# Variants of a minibinder against a Thermococcus DUF835 domain-containing protein

Target, the DUF835 domain-containing protein: MRLSDLVYVKSGRILMTGSPRRIARIFLNEWAREGYKILAEGLPFVVDGEVFIGDPLKNPGFDAYLILNPLSRSREERERLYDWLEENRDKLILLYETKYVGDSITRYQIRNFIDYLLAYRRETLGAEVIRLYRIEGGRVVESREFIRRKGP

Starting minibinder, 69 residues: MTQEEFDDLVTLTIKPKVVETPNGPTLHVKFTFNLSEEESQGLSDKTLERFYKQFMRAFRAVKKKHGLN

The predicted pose of the binder on its target:
């Protein structure tokens, strides 16, 4: 399965853990190509297209948003983010997490404010493991796993 | 052609600017690769890191020029 096949997930609020730069770039490149106006809180990798950079919580009026490191914020900051996620549940939102690997998000209330979790990890021998969960009402209702092996 | 040889031919044009919005000045960046959409998705990690450093230099320069942090 190609990573680009994940792009059919074109709506909702997507939390990506484990720093999946290549996957995040695929989504952002597709959003830019589709003509969506994107506001990124910060941009930890290059994309192909146009992006605005600024604070999503202070800048309404965009079609799509990139949020950085939602899981490592203070409680007060997380609560403001959760209110914002609920207010913007009809938008395209990518929450890109670099300080967590895995799918154990039950420690965090954020599960109640996202529609998908994409958990990425790279194994010691270079294989990439991607788990995609669809979430409704804070509960996983569907899951899939993809494993990409790289040779020489 | 090797991946390294292919990646050495890739260029990235970065056009940052400040755009005035009702909420104040906002950075806008346009990235353009000399690649097809499919080829852009296949860039190596090393090449992406090189372009990221190029972007960060340009980004920091524009922020400093306009007094933004």
């Amino acid at each position: 399965m190609r990573l680009s096949d994940l792009v059919y997930v074109k709506s909702g609020r997507i939390l990506m853990t484990g720093s999946p730069r290549r996957i995040a770039r695929i989504f952002l490149n597709e959003w830019a190509r589709e003509g969506y106006k994107i506001l990124a809180e910060g941009l930890p990798f290059v994309v192909d297209g146009e992006v605005f950079i600024g604070d999503p919580l202070k800048n309404p009026g965009f079609d799509a948003y990139l949020i950085l490191n939602p899981l490592s914020r203070s409680r007060e900051e997380r609560e403001r983010l959760y209110d914002w996620l609920e207010e913007n549940r009809d938008k395209l939102i990518l929450l890109y997490e670099t300080k967590y690997v895995g799918d154990s998000i039950t420690r965090y209330q954020i599960r109640n404010f996202i529609d998908y979790l994409l958990a990425y990890r790279r194994e010691t021998l270079g294989a990439e493991v991607i788990r995609l969960y669809r979430i409704e009402g804070g509960r996983v209702v569907e899951s899939r796993e993809f494993i990409r092996r790289k040779g020489p | 052609m090797t991946q390294e040889e292919f990646d050495d031919l890739v260029t990235l044009t970065i056009k940052p600017k400040v755009v005035e919005t009702p909420n104040g000045p906002t950075l806008h960046v346009k990235f353009t690769f000399n690649l097809s959409e499919e080829e852009s998705q296949g860039l190596s990690d090393k090449t992406l890191e090189r372009f990221y450093k190029q972007f960060m230099r340009a980004f920091r320069a524009v922020k400093k020029k306009h007094g933004l942090n």

The structures described here, and every gain, loss or lack of change in binding, were estimated by computation rather than measured.

The site had three parts. A target strand, G49 to I53, paired with the binder's second strand through backbone hydrogen bonds. A largely hydrophobic target loop, L43 to V47, met binder L12, F31, F51, Y52 and F55. A target helix bearing R21, R22 and R25 faced the binder's second and third helices and the loop between them.

Round 1. Carrying L43F, the binder was predicted to bind far worse than the starting design. Binder L43, in the loop between those helices, had formed a backbone hydrogen bond to target R22, whereas the variant could not be placed reliably on the target. Phenylalanine offers the same backbone groups, so its bulk may have disturbed the loop's shape.

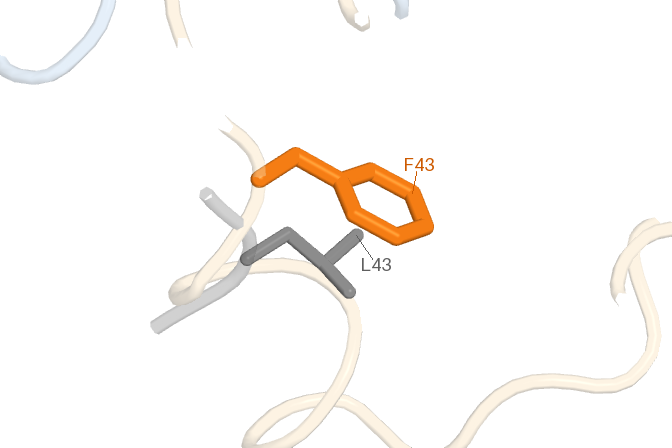
Close-up of L43F, with the old side chain in gray and the new one in orange; target residues, blue in the close-ups, are too distant to appear here. These views use one predicted model apiece and draw its polar contacts as dashes; the discussion ignores those that don't recur across predictions.

Round 2. The predicted change in binding for H28I was a large decrease from the starting design. H28, on the second strand, had hydrogen-bonded to target E50 and rested against E50 and F52. The variant gave no dependable binding arrangement, possibly because isoleucine has neither a polar group nor a flat ring.

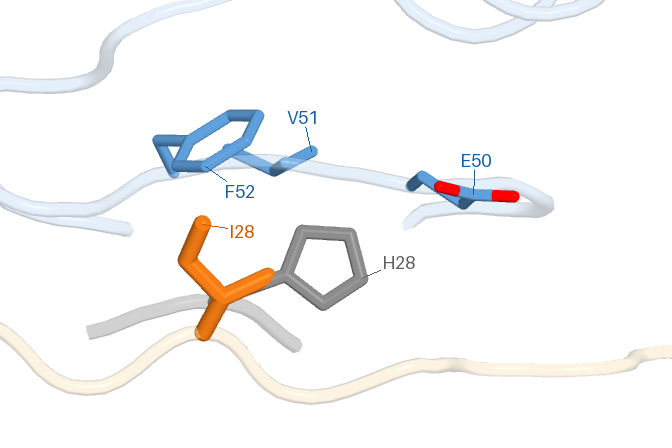
H28I laid onto the earlier design's pose, with target E50, V51 and F52.

Round 3. With L43D+F59Y, the binder ranked far below the starting design in predicted binding. Binder L43 had bonded through its backbone to target R22, and F59, in the third helix, had lain against target I53. The variant's placement was uncertain. Both mutations made hydrophobic positions more polar, but their effects could not be separated.

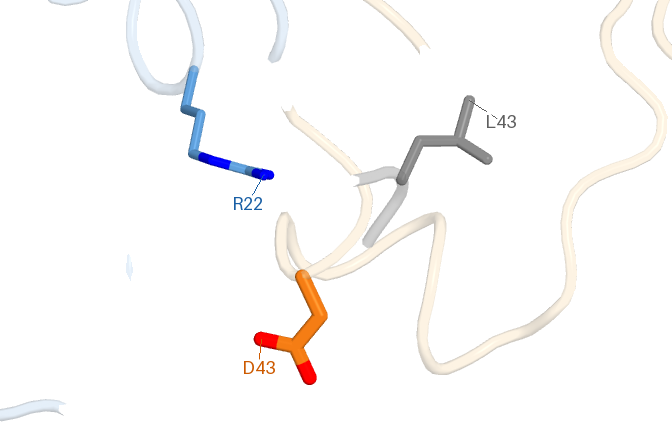
L43D laid onto the earlier design's pose, with target R22.

Round 4. Carrying L12H, the binder was greatly impaired in modelled binding relative to the starting design. L12, on the first strand, had contacted target V46, and no reliable complex emerged with histidine. A polar ring was probably a poor partner for that valine. The starting design remained the best design so far.

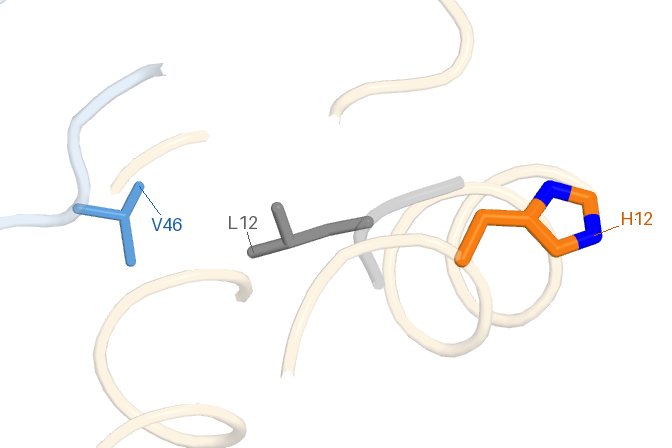
L12H laid onto the earlier design's pose, with target V46.

Round 5. For E37P, the computed change in binding was an increase over the starting design. E37, in the second helix, had formed a salt bridge with target R33 but also sat near the like-charged target E30. Proline only grazed R33, and binder Y52 gained a hydrogen bond to the backbone of target L43. Relief of repulsion, or a stiffer local backbone, may have outweighed the lost salt bridge. E37P was carried forward.

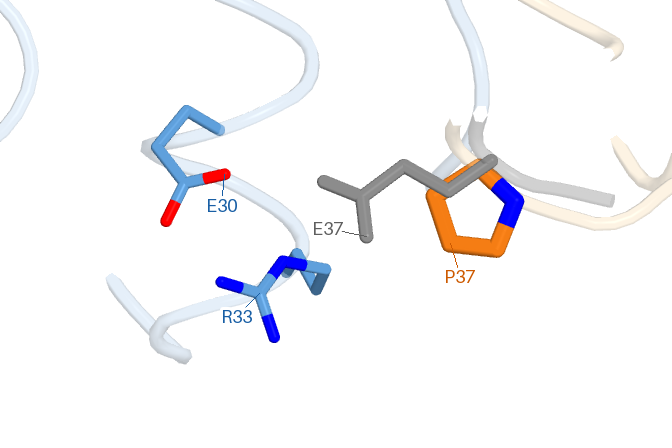
E37P with target E30 and R33.

Round 6. With H28G, the binder was expected to rank far below the best design so far. Glycine gave up the hydrogen bond to target E50 and only brushed V51 and F52. Binder T26 lost its contact with target F52, and binder Y52 its bond to the target backbone; a new salt bridge from binder K17 to E50 did not compensate. Together with H28I, this suggested that the position benefited from histidine's combination of ring packing and hydrogen bonding.

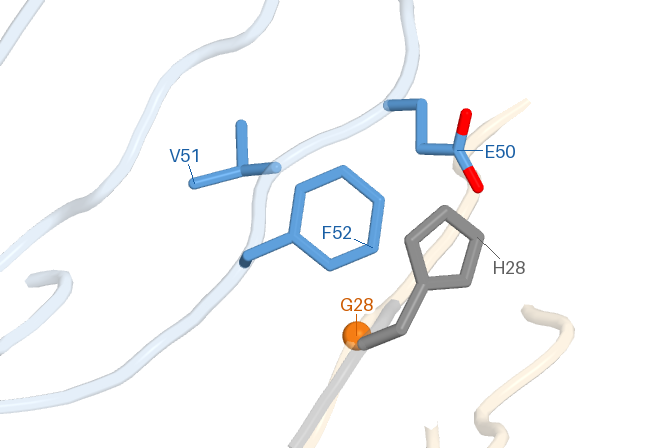
H28G with target E50, V51 and F52.

Round 7. Carrying L27I, the binder improved on the best design so far in predicted binding. This second-strand position kept its backbone hydrogen bond with target I53 but no longer packed against it, and binder T26 lost contact with target F52. In the adjoining binder loop, T21 gained a hydrogen bond to target N59, and N23 came against target K58. Beta-branched residues favor strands, so isoleucine may have helped position that loop. L27I was retained alongside E37P.

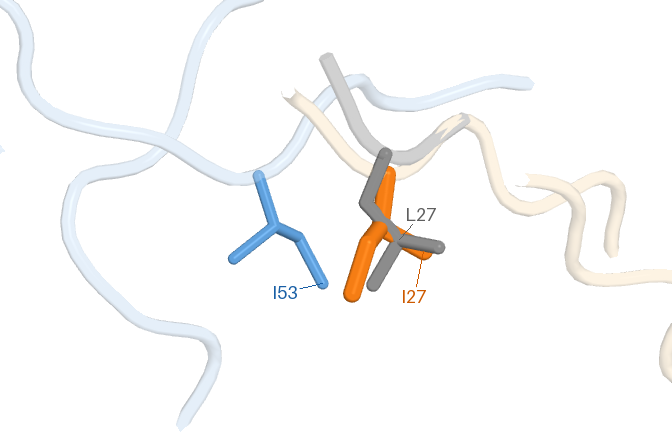
L27I with target I53.

Round 8. D45F brought essentially no change in computed binding from the best design so far. D45, in the third helix, had formed salt bridges with target R22 and R122, whereas phenylalanine lay against R22. Aromatic rings can pack well along arginine, which may have offset the lost charge pairing. The mutation was not kept.

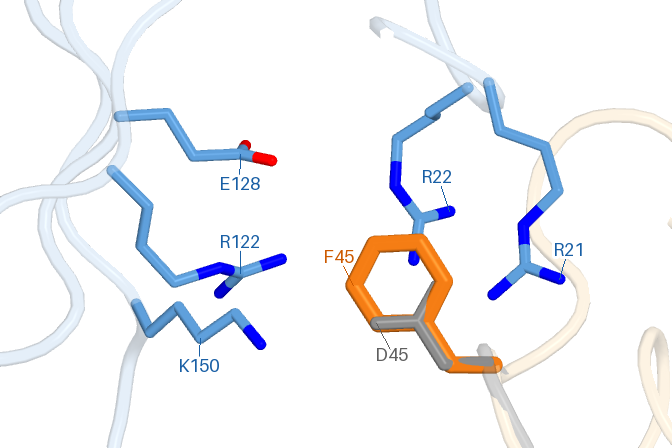
D45F with target R21, R22, R122, E128 and K150.

Round 9. With Q41D, the binder ranked alongside the best design so far in predicted binding. Q41, in the second helix, had touched target I26 and N29. Aspartate kept the I26 contact, hydrogen-bonded to N29 and formed a salt bridge with target R33. Binder P37 and S40 gained hydrogen bonds to target R33 and R25, respectively, while binder L43 lost its bond to target R22. The added polar contacts gave no evident net benefit, and Q41 stayed.

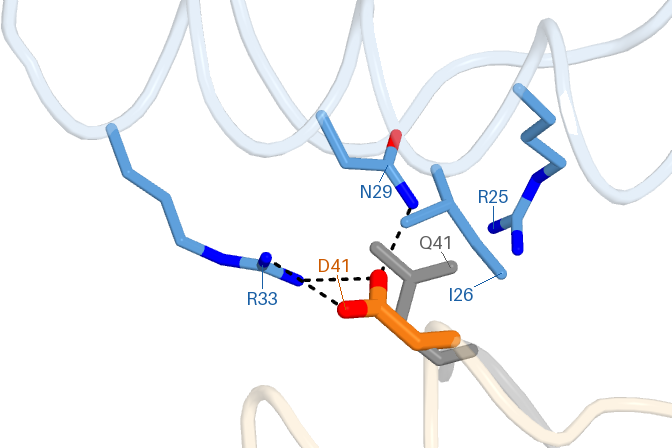
Q41D with target R25, I26, N29 and R33.

Round 10. Carrying Y52T, the binder was about unchanged in modelled binding relative to the best design so far. Y52, in the third helix, had covered target P44 and F45, while the smaller threonine reached only F45. The aromatic ring therefore seemed dispensable, although the mutation was not adopted.

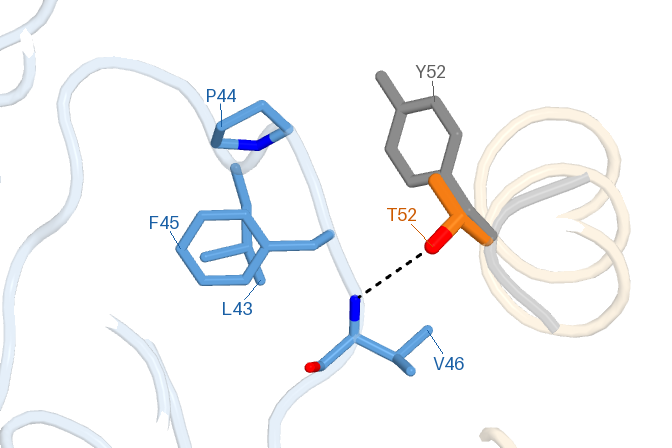
Y52T with target L43, P44, F45 and V46.

Round 11. The predicted change in binding for F31T+G42W was a large decrease from the best design so far. F31, on the second strand, had nestled against target L43, V46 and V47. Threonine kept the backbone bond with target G49 but packed only against V46. In the second helix, G42 had grazed target R22, and tryptophan found no lasting contact. Despite some gains elsewhere, binder L12 lost its packing on target V46, and binder T21 and N23 lost their hydrogen bonds to target N59 and K58. Poorer coverage of the hydrophobic loop was a plausible cause, but neither mutation was tested alone.

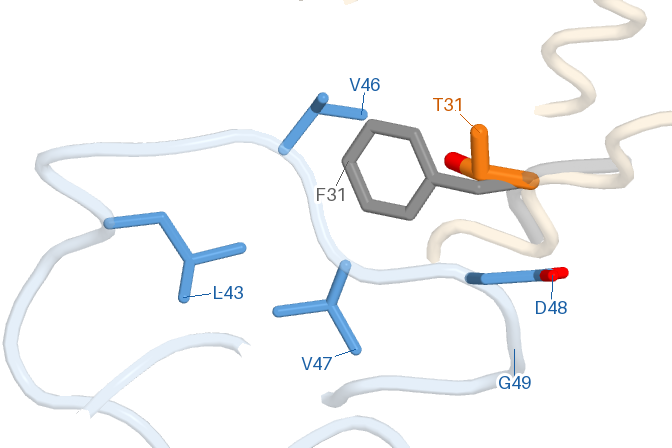
F31T with target L43, V46, V47, D48 and G49.

Round 12. With F31M, the binder was expected to rank level with the best design so far. Methionine lost contact with target L43 but kept V46, V47 and the backbone bond with G49. Binder F33 additionally reached target V46, and S40 bonded to target R25. A long nonpolar side chain thus appeared an adequate substitute for the ring. F31 remained in place.

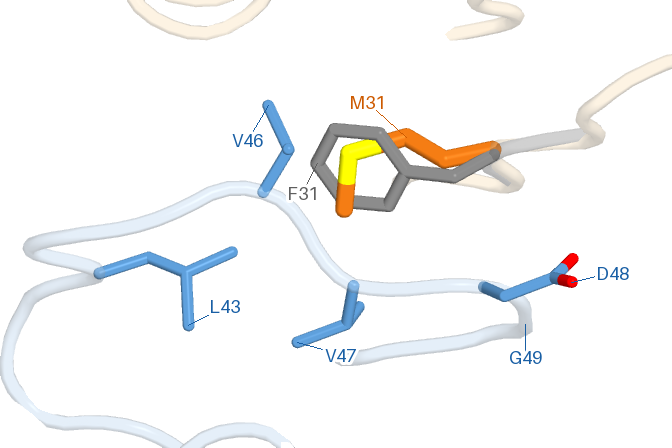
F31M with target L43, V46, V47, D48 and G49.

Round 13. Carrying K30R, the binder roughly matched the best design so far in predicted binding. Lysine at this second-strand position had rested against target E50, and arginine kept that contact while adding a salt bridge. Such pairs compete with water, which may explain the lack of benefit. The mutation was not carried forward.

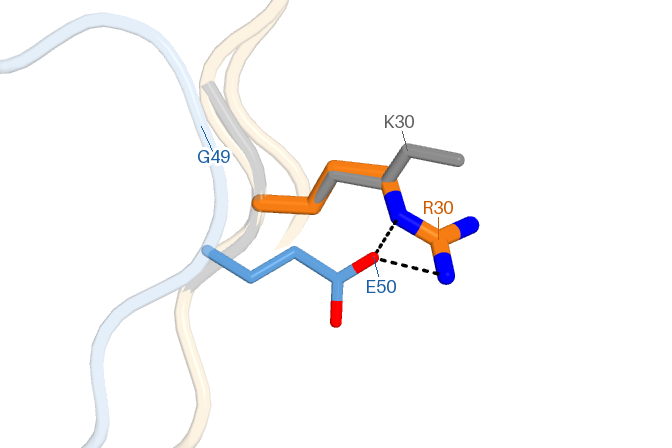
K30R with target G49 and E50.

Round 14. For S40T, computed binding showed no clear change from the best design so far. S40, in the second helix, had bonded through its backbone to target R25 and had both touched and hydrogen-bonded to target D48. Threonine bonded to R25 through its side chain and left D48. Binder Q41 gained a backbone bond to target R22, while binder L48 lost contact with R25. These exchanges apparently balanced, and S40 was kept.

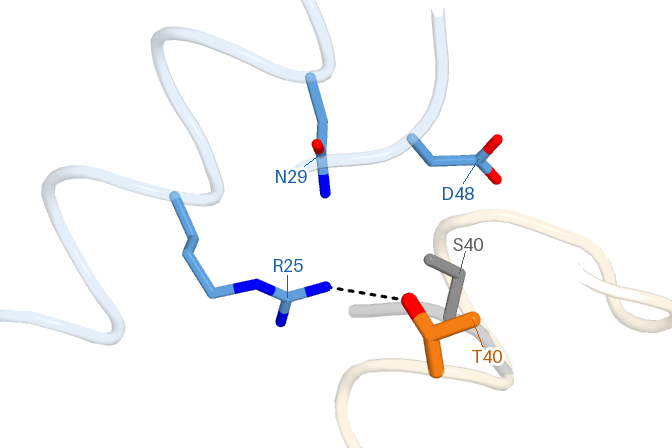
S40T with target R25, N29 and D48.

Round 15. With L35V+F59L, the binder ranked above the best design so far in predicted binding. Loop residue L35 had made no consistent target contact, and valine only skimmed target D48. In the third helix, leucine lay against target I53 as phenylalanine had. Binder V29 gained packing on I53 and Q41 a backbone bond to target R22, while S40 lost hydrogen bonds to target R25 and D48, and binder L48 its contact with R25. The smaller leucine may have allowed closer packing around I53, but neither mutation could be credited alone. Both were carried forward.

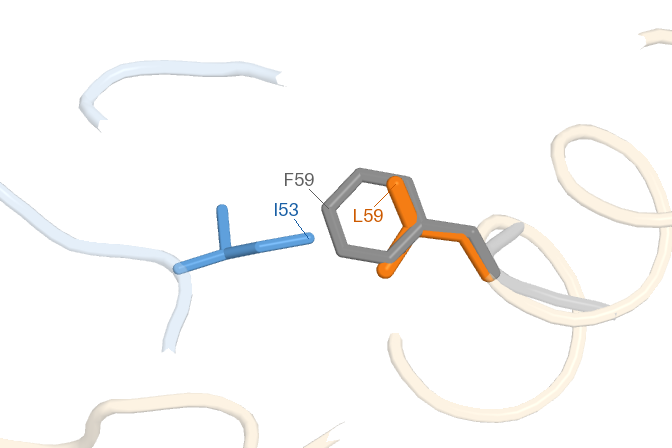
F59L with target I53.

Round 16. Carrying S36R, the binder was about unchanged in modelled binding relative to the best design so far. Serine and arginine at this loop position each made only glancing contact with target D48, so the added positive charge apparently found no firm partner. The mutation was not kept.

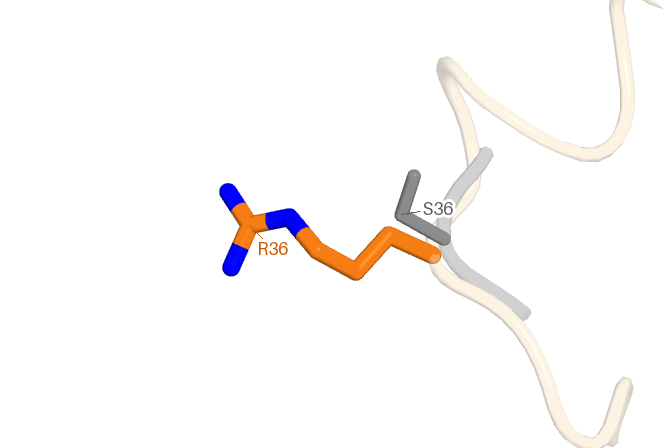
S36R, with no target residue near enough to be drawn.

The best design overall carried L27I+L35V+E37P+F59L and was predicted to bind far better than the starting design, with a confidently modelled interface.

Final sequence: MTQEEFDDLVTLTIKPKVVETPNGPTIHVKFTFNVSPEESQGLSDKTLERFYKQFMRALRAVKKKHGLN

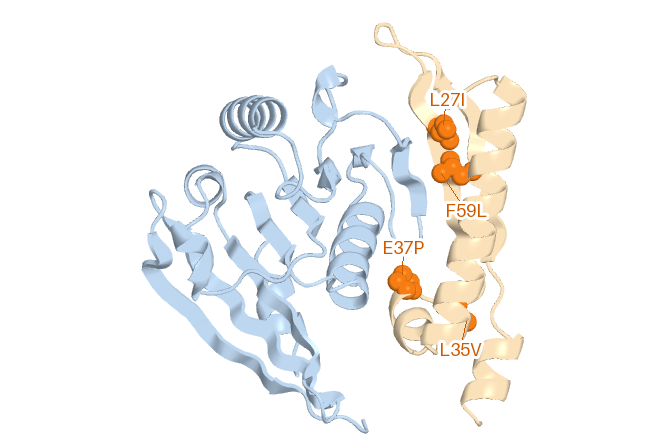
The whole final complex, with the target in pale blue, the binder in pale orange and the side chains that differ from the start as orange spheres.

Overall, the predictions favored a binder that paired residues 27, 29 and 31 with the backbone of target I53, V51 and G49. On that binder strand, they preferred isoleucine at 27, histidine at 28 against target E50 and F52, and a large nonpolar residue, phenylalanine or methionine, at 31. Hydrophobic side chains flanked the pairing: binder L12, F51 and F55 covered target V46, while binder V29, F55 and L59 surrounded target I53. Near the target helix, the predictions favored leucine at binder position 43 and proline over glutamate at 37, close to target E30.

The changes to avoid, by the same predictions, were isoleucine or glycine at binder position 28, a polar histidine at 12 and a bulky phenylalanine at 43, along with the pairs L43D+F59Y and F31T+G42W. Binder positions 30, 36, 40, 41, 45 and 52 each tolerated the substitution tried, and added salt bridges at 30 and 41 brought no predicted gain in binding.